The target is a DUF3617 domain-containing protein from the bacterium Halomonas chromatireducens. The site is a patch of strands and loops where methionines and other nonpolar residues mingle with acidic side chains and exposed backbone.

Target sequence: MPFRSLLAATVLMLPLTAVAESPNIVPGQWQFTSTTSVEGDMPIPDQTESHQECIVQGDLDDADFQFLEVEEGCELLEHNVSADGVDYKMVCHADGGQADIDGRMDFLGERVEGSVNIQTDSPMGEMTMNTTIEGERLGDC

The binder is a 113-residue nanobody, which starts as: EVQLVESGGGVVQPGGSLRLSCVASRIRYVIFFMAWYRQTPGNQRDWLATISSVGVTFYADSVKGRFTVSRDNAKNTVYLQMNSLRPEDTALYYCRDLVFQYWGQGTLVTVSS

The predicted pose of the binder on its target:
Amino acid sequence: MPFRSLLAATVLMLPLTAVAESPNIVPGQWQFTSTTSVEGDMPIPDQTESHQECIVQGDLDDADFQFLEVEEGCELLEHNVSADGVDYKMVCHADGGQADIDGRMDFLGERVEGSVNIQTDSPMGEMTMNTTIEGERLGDC
Amino acid sequence: EVQLVESGGGVVQPGGSLRLSCVASRIRYVIFFMAWYRQTPGNQRDWLATISSVGVTFYADSVKGRFTVSRDNAKNTVYLQMNSLRPEDTALYYCRDLVFQYWGQGTLVTVSS
Repeated sequence: MPFRSLLAATVLMLPLTAVAESPNIVPGQWQFTSTTSVEGDMPIPDQTESHQECIVQGDLDDADFQFLEVEEGCELLEHNVSADGVDYKMVCHADGGQADIDGRMDFLGERVEGSVNIQTDSPMGEMTMNTTIEGERLGDC
Repeated sequence: EVQLVESGGGVVQPGGSLRLSCVASRIRYVIFFMAWYRQTPGNQRDWLATISSVGVTFYADSVKGRFTVSRDNAKNTVYLQMNSLRPEDTALYYCRDLVFQYWGQGTLVTVSS
């Protein structure tokens, strides 16, 4: 399920209940591009990936953003799903550190825009990771 | 209680191969983004490769085509396959959890004739 794979590529699978409405996404051939930047004491170069996929209406009707697992140490603070988008806030803890996670994806018909921000403060130091996601419909498959 | 433990380092001749492993010791620990770094004496640790939770990989230009990062989520393990090794690849190799910024202890790779 390529659409679900895009959400997973933003670091986290969202825990979803059954969605009553289909996403505002026009089926067709899509191009997705994501860019991840990491800021901290030992940053990495910006990481960019692009791919294309054919999204059919069945993919959208069956979209089931499975919560892959509920990790002990993570807490979902907000989770909103509608035809126009998904957003969530989550906090995760590990060995005295805390990661605050903000995710959003806007479904804009023939475009999608989204971001995932992770801010970590731990004994190991501070880190900020930002992923931006852009999708655009190129036409029919 | 996250512990990252690298293994697989050793002495190898130029042109040889090694496979490094990085095991995360807690099954409750979600591995989101894992990276490999290396360090030579007197220098900062250099980023080599990153792998996401779903297996998307990124490489530094200096190792692209020679090194391959992979993961086995069932074992909470990340691998670095190093091929066509050169003397300049001699370094202490570290894995790192990019989200929480934990480091392993490192495993030494020596490439010499």

All structures and binding effects described here are inferred by computation, with none observed in an experiment. Numbering runs sequentially along each chain, without an antibody scheme.

Initially, the binder's CDR1 loop lies near target E71, CDR2 covers the target's Q47 to E49 strand, and CDR3 reaches the target loops around D41, D95 and M124. Each design is built from, and compared with, the best one so far: the parent.

## R96K/Q101Y

In CDR3, binder R96 forms a salt bridge with target D41, while binder Q101 hydrogen-bonds to the backbone of target G125 and E126 and rests against M127. Is the R96K/Q101Y variant likely to gain or lose affinity?

It is predicted to lose a great deal, and no reliable bound arrangement emerges. Lysine keeps the charge, so the bulky tyrosine is a plausible suspect, but the two effects cannot be separated.

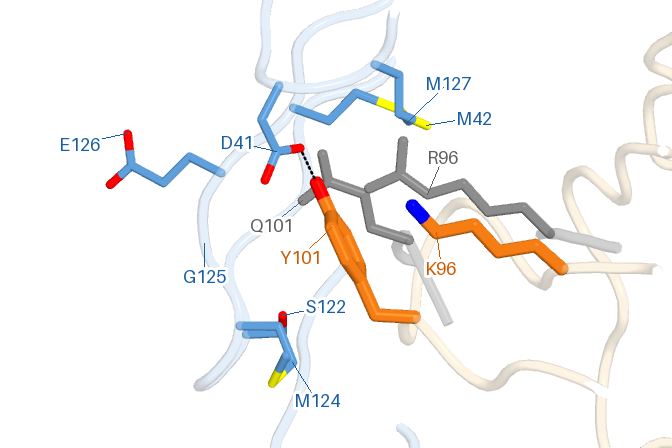
R96K/Q101Y near target D41, G125, E126 and M127, with old side chains gray, new ones orange and target residues blue. Only one of the repeated predictions is pictured each time, with dashes for its possible hydrogen bonds; the description keeps to bonds found in a majority of the models.

## R28P/V30P

In CDR1, binder R28 grazes target E72, and binder V30 leans on target E71. Before R28P/V30P goes on an order sheet, does it hurt binding?

No, it is predicted to help, and this design becomes the parent. P28 makes a backbone-to-backbone hydrogen bond with target G73, and P30 touches target L12 as well as E71, although binder R45 loses target M42. Prolines restrict backbone motion, so the pair may hold CDR1 in a shape that suits the site.

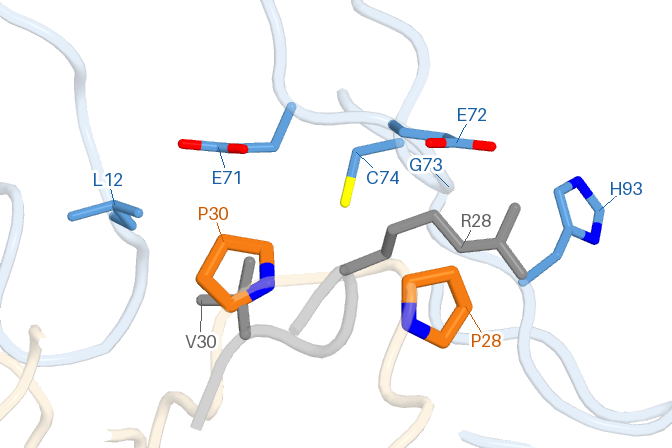
R28P/V30P beside target L12, E71, E72 and G73.

## R96A/Q101I

Binder R96 still pairs with target D41, and binder Q101 still bonds to the target backbone at G125 and E126. What is the verdict on R96A/Q101I?

Detrimental, by prediction. A96 only brushes target M42. I101 lies against target M42 and M124 through M127 without the hydrogen bonds, and binder V99 and F100 lose some packing. Nonpolar contact may be a poor substitute for glutamine's bonds, though shrinking residue 96 could also contribute.

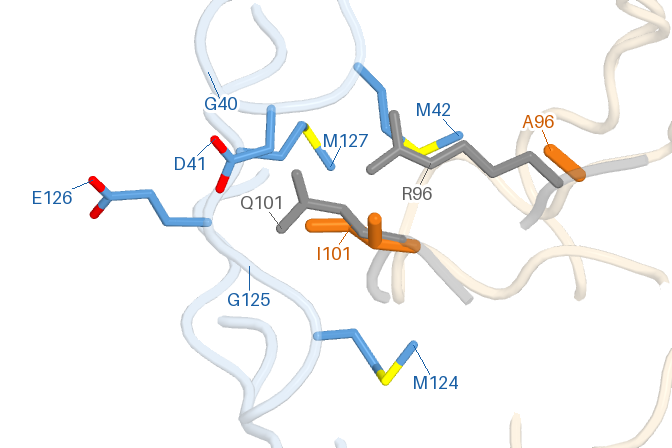
R96A/Q101I with target D41, M42 and M124 through M127.

## Y102F

Binder Y102, in CDR3, hydrogen-bonds to the backbone of target A94 and sits against M124. Is binding impaired by Y102F?

Yes, predicted binding is impaired. The new ring touches target A94 and D95, but both the hydrogen bond and the M124 contact are gone. Only a hydroxyl has been removed, which suggests that it helps position the ring in this parent.

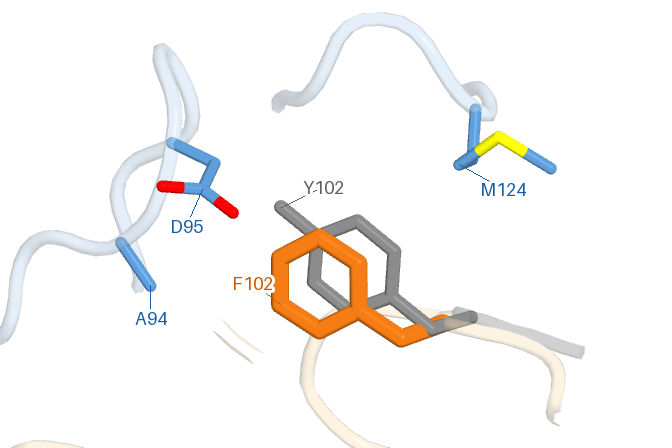
Y102F beside target A94, D95 and M124.

## Y102Q

Y102Q puts a flexible amide in place of the same tyrosine, between target A94 and M124. Is binding lower or higher afterward?

Much lower, as computed. Q102 hardly reaches target M124, and other contacts disappear, including binder V2's backbone hydrogen bond to target D95. Polarity without the ring appears insufficient here.

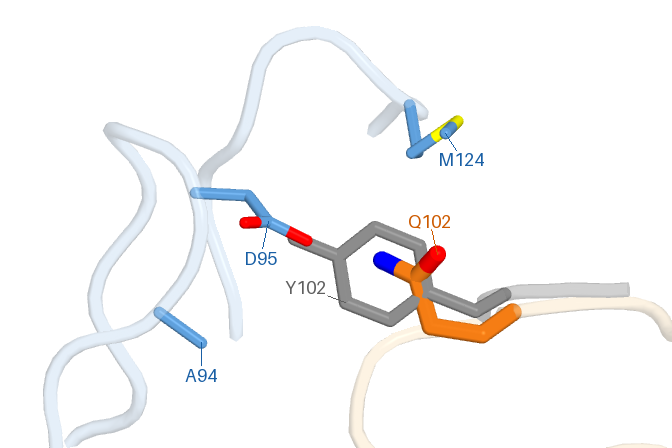
Y102Q with target A94, D95 and M124.

## P28G

Back in CDR1, binder P28 shares a backbone hydrogen bond with target G73. Is P28G likely to hurt the interaction?

No, the predicted interaction stays about the same, and the parent keeps P28. Glycine loses the bond and just skims target E72, while binder F33 picks up target T36. Neither that bond nor proline's rigidity at 28 seems essential, so the earlier gain may owe more to P30 or to removing R28.

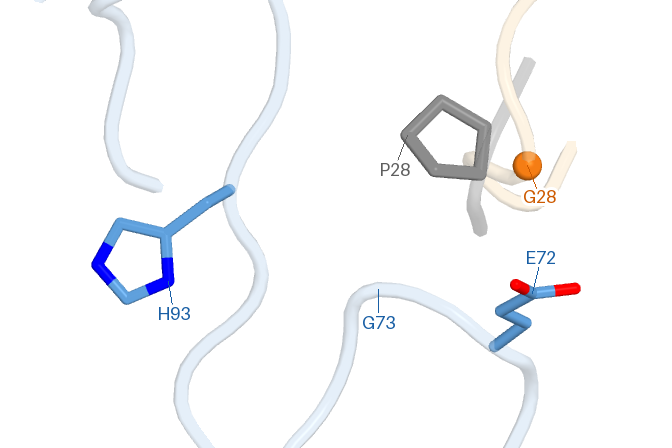
P28G near target E72, G73 and H93.

## Y102R

Y102R offers a long, positive side chain where the binder's tyrosine meets target A94 and M124. Should we expect it to gain or lose affinity?

A heavy loss is predicted, with no dependable model of the complex. Target D95 is nearby, but an opposite charge apparently cannot replace a ring carrying a hydroxyl.

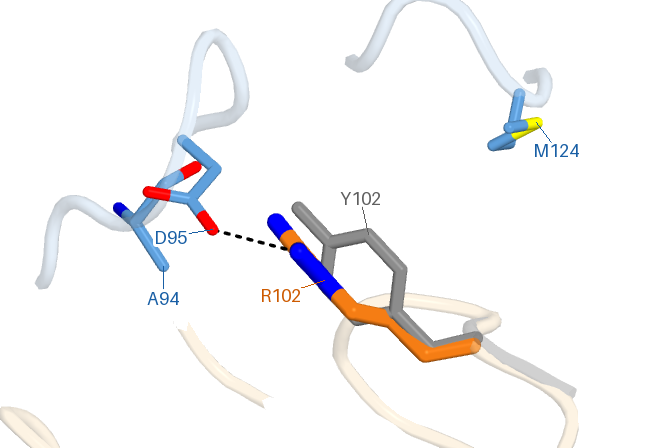
Y102R near target A94, D95 and M124.

## F58K

In CDR2, binder F58 lies across target Q47 and E49. Would ordering F58K mean giving up some binding?

Yes, predicted binding suffers badly, and the binder cannot be placed with confidence. Lysine could in principle pair with target E49, but it may fit this strand surface poorly. There are no trustworthy contacts to settle the reason.

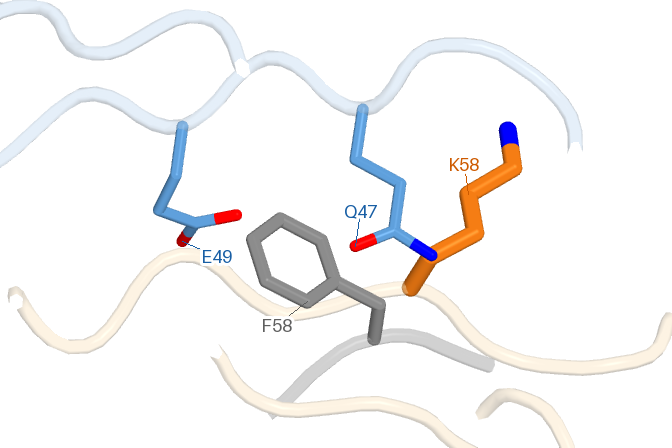
F58K beside target Q47 and E49.

## F33H/F100N

Binder F33, in CDR1, touches target M129. Binder F100, in CDR3, nestles among target C92 to A94, G97 to A99, and T120. What is the verdict on F33H/F100N?

Strongly detrimental in the prediction, with no convincing bound structure. Both mutations make a hydrophobic contact more polar. Losing F100's broad packing looks costly, but neither mutation is tested alone.

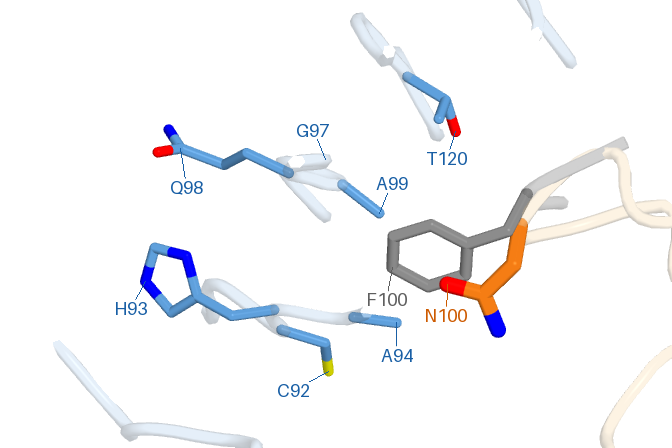
F100N, laid onto the earlier design's pose, among target C92, H93, A94, A99 and T120.

## R96E

R96E reverses the charge of the binder arginine that pairs with target D41. Is binding impaired?

Not at all: predicted binding is enhanced, and this becomes the parent. E96 sits close to the like-charged D41, which does not explain a gain. Elsewhere, binder Y37 gains contact with target I44, and binder Q101 trades its bond to target G125 for one to the D41 backbone. These shifts may outweigh the repulsion, and the salt bridge appears dispensable.

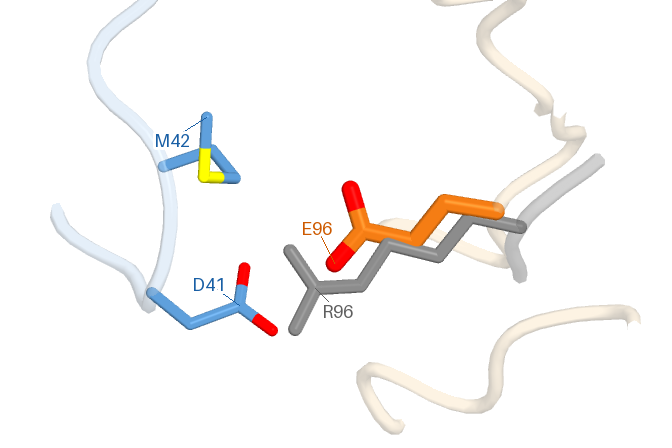
R96E beside target D41 and M42.

## Y29M/F58Q

Binder Y29, in CDR1, lightly brushes target E71, E72, C74 and C92, while binder F58 covers target Q47 to E49. Is binding lower or higher after Y29M/F58Q?

Neither: it is computed to be essentially the same, so the parent stays. M29 makes no lasting contact. Q58 still rests on target Q47 and hydrogen-bonds to the T48 backbone. Position 58 thus seems able to exchange ring packing for a neutral polar contact, although the two mutations could be offsetting each other.

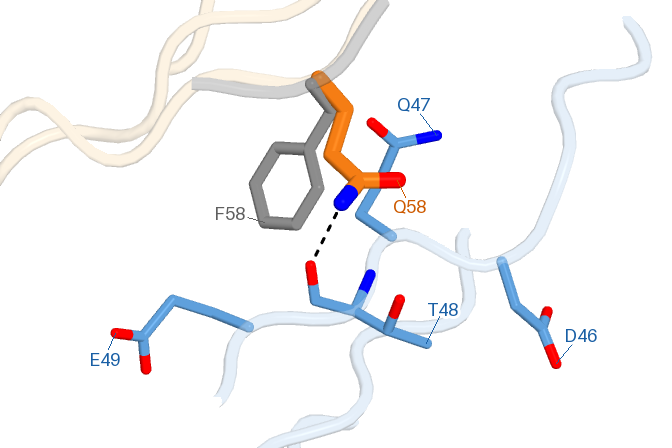
F58Q along target Q47, T48 and E49.

## V54A/E96Y

Binder V54, in CDR2, has no consistent partner in this parent, and binder E96 sits near target D41. Might V54A/E96Y hurt the interaction?

No, it is expected to help, and both mutations carry forward. Y96 settles against target M42, while A54 grazes target S5 and A8. Farther away, binder R26 gains a salt bridge with target E71 and a hydrogen bond to the E72 backbone. Replacing charge repulsion with aromatic packing on methionine is a plausible explanation, but V54A may share the credit.

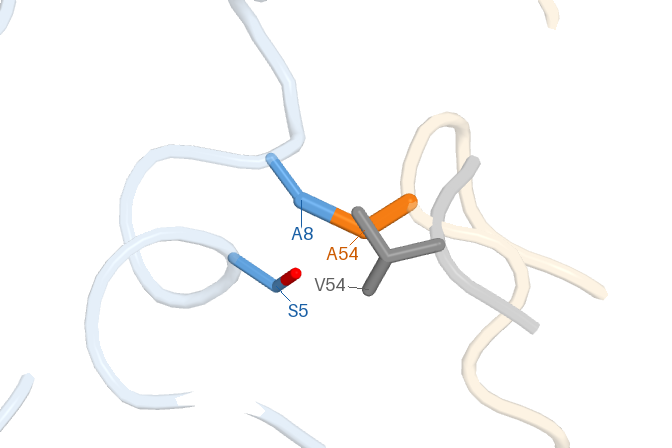
V54A near target S5 and A8.

## P28L/P30S

Binder P28 now rests on target G73, C74 and H93, and binder P30 tucks among target A9, E71, C74, M90 and C92. Is P28L/P30S likely to gain or lose affinity?

It is predicted to lose a lot. L28 meets target E72 and A94, S30 retains only target E71, and binder R26 loses both new interactions. Since glycine was tolerated at 28 in an earlier parent, losing P30 is the likelier cause, though leucine's bulk may matter too.

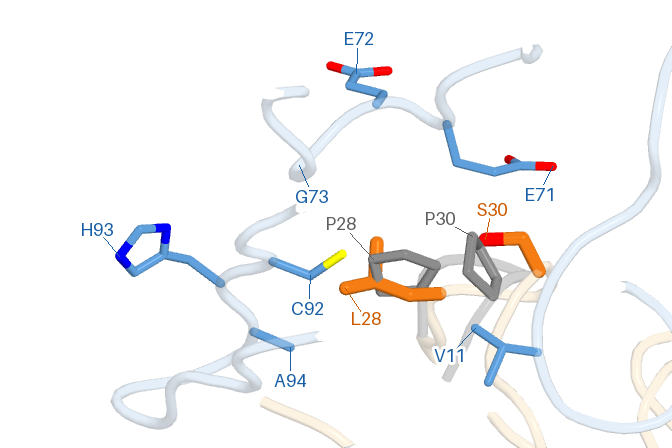
P28L/P30S among target E71, E72, G73, C92 and A94.

## P30Q

P30Q changes only the binder proline that lies against target A9, E71, C74, M90 and C92. Before we order it, does it hurt binding?

Yes, modelled binding suffers severely. Like serine, glutamine keeps only target E71. Binder R26 loses its bond to target E72, and binder I31 loses target I118. This single mutation supports the idea that P30 both fills a largely nonpolar patch and organizes its loop.

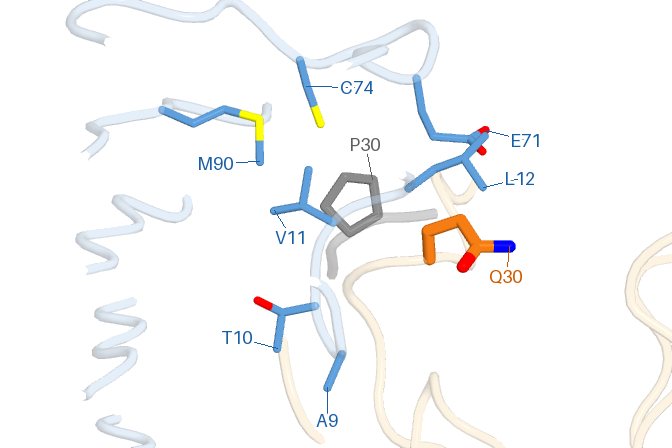
P30Q near target A9, E71, C74 and M90.

## R26D/L98N

Binder R26, in CDR1, engages target E71 and E72, while binder L98, in CDR3, presses against target I44. And the verdict on R26D/L98N?

Highly detrimental, by prediction, with no reliable placement of the binder. Aspartate would face an acidic loop, and asparagine would put a polar group against isoleucine. Either or both could be responsible.

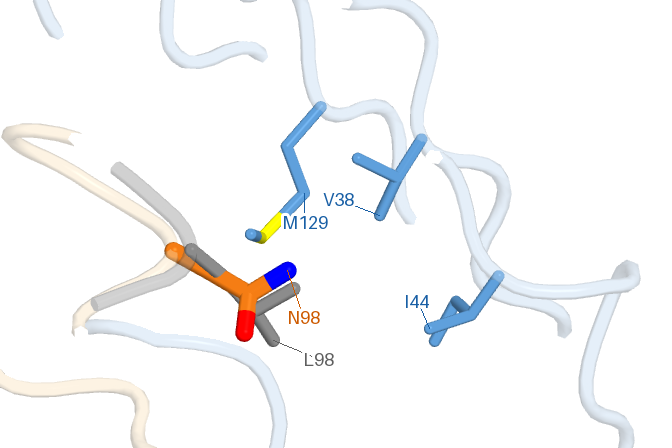
L98N near target V38, I44 and M129.

## What this target wants

The best design is the one produced by V54A/E96Y. Relative to the start it carries R28P/V30P/V54A/R96Y, its predicted binding is far better, and its interface is modelled with confidence.

Its sequence is: EVQLVESGGGVVQPGGSLRLSCVASRIPYPIFFMAWYRQTPGNQRDWLATISSAGVTFYADSVKGRFTVSRDNAKNTVYLQMNSLRPEDTALYYCYDLVFQYWGQGTLVTVSS

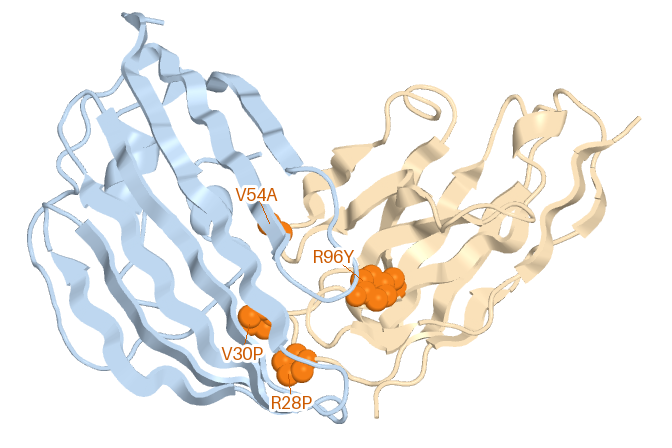
The final complex, with the target pale blue, the binder pale orange and side chains that differ from the start as orange spheres.

In CDR1, the predictions favor proline at binder position 30, against target C74, M90 and C92. Position 28 is more forgiving, accepting glycine in an earlier parent. Arginine at 26 complements target E71, though it is never tested alone. In CDR2, position 58 takes phenylalanine, or apparently glutamine, along the target's Q47 strand.

In CDR3, the predictions favor tyrosine at 102 over every replacement tried, even though its bond to target A94 is absent from the final model, where it touches G96 and M124. Position 96 needs no positive charge, and tyrosine there fits against target M42. Paired mutations give more tentative support for keeping binder F33, L98 and F100 hydrophobic, and Q101 available for hydrogen bonds to the target backbone.

The predictions disfavor polar replacements for P30, lysine at 58 and arginine at 102. Although this site is acidic, they reward close packing and well-placed hydrogen bonds more consistently than added positive charge.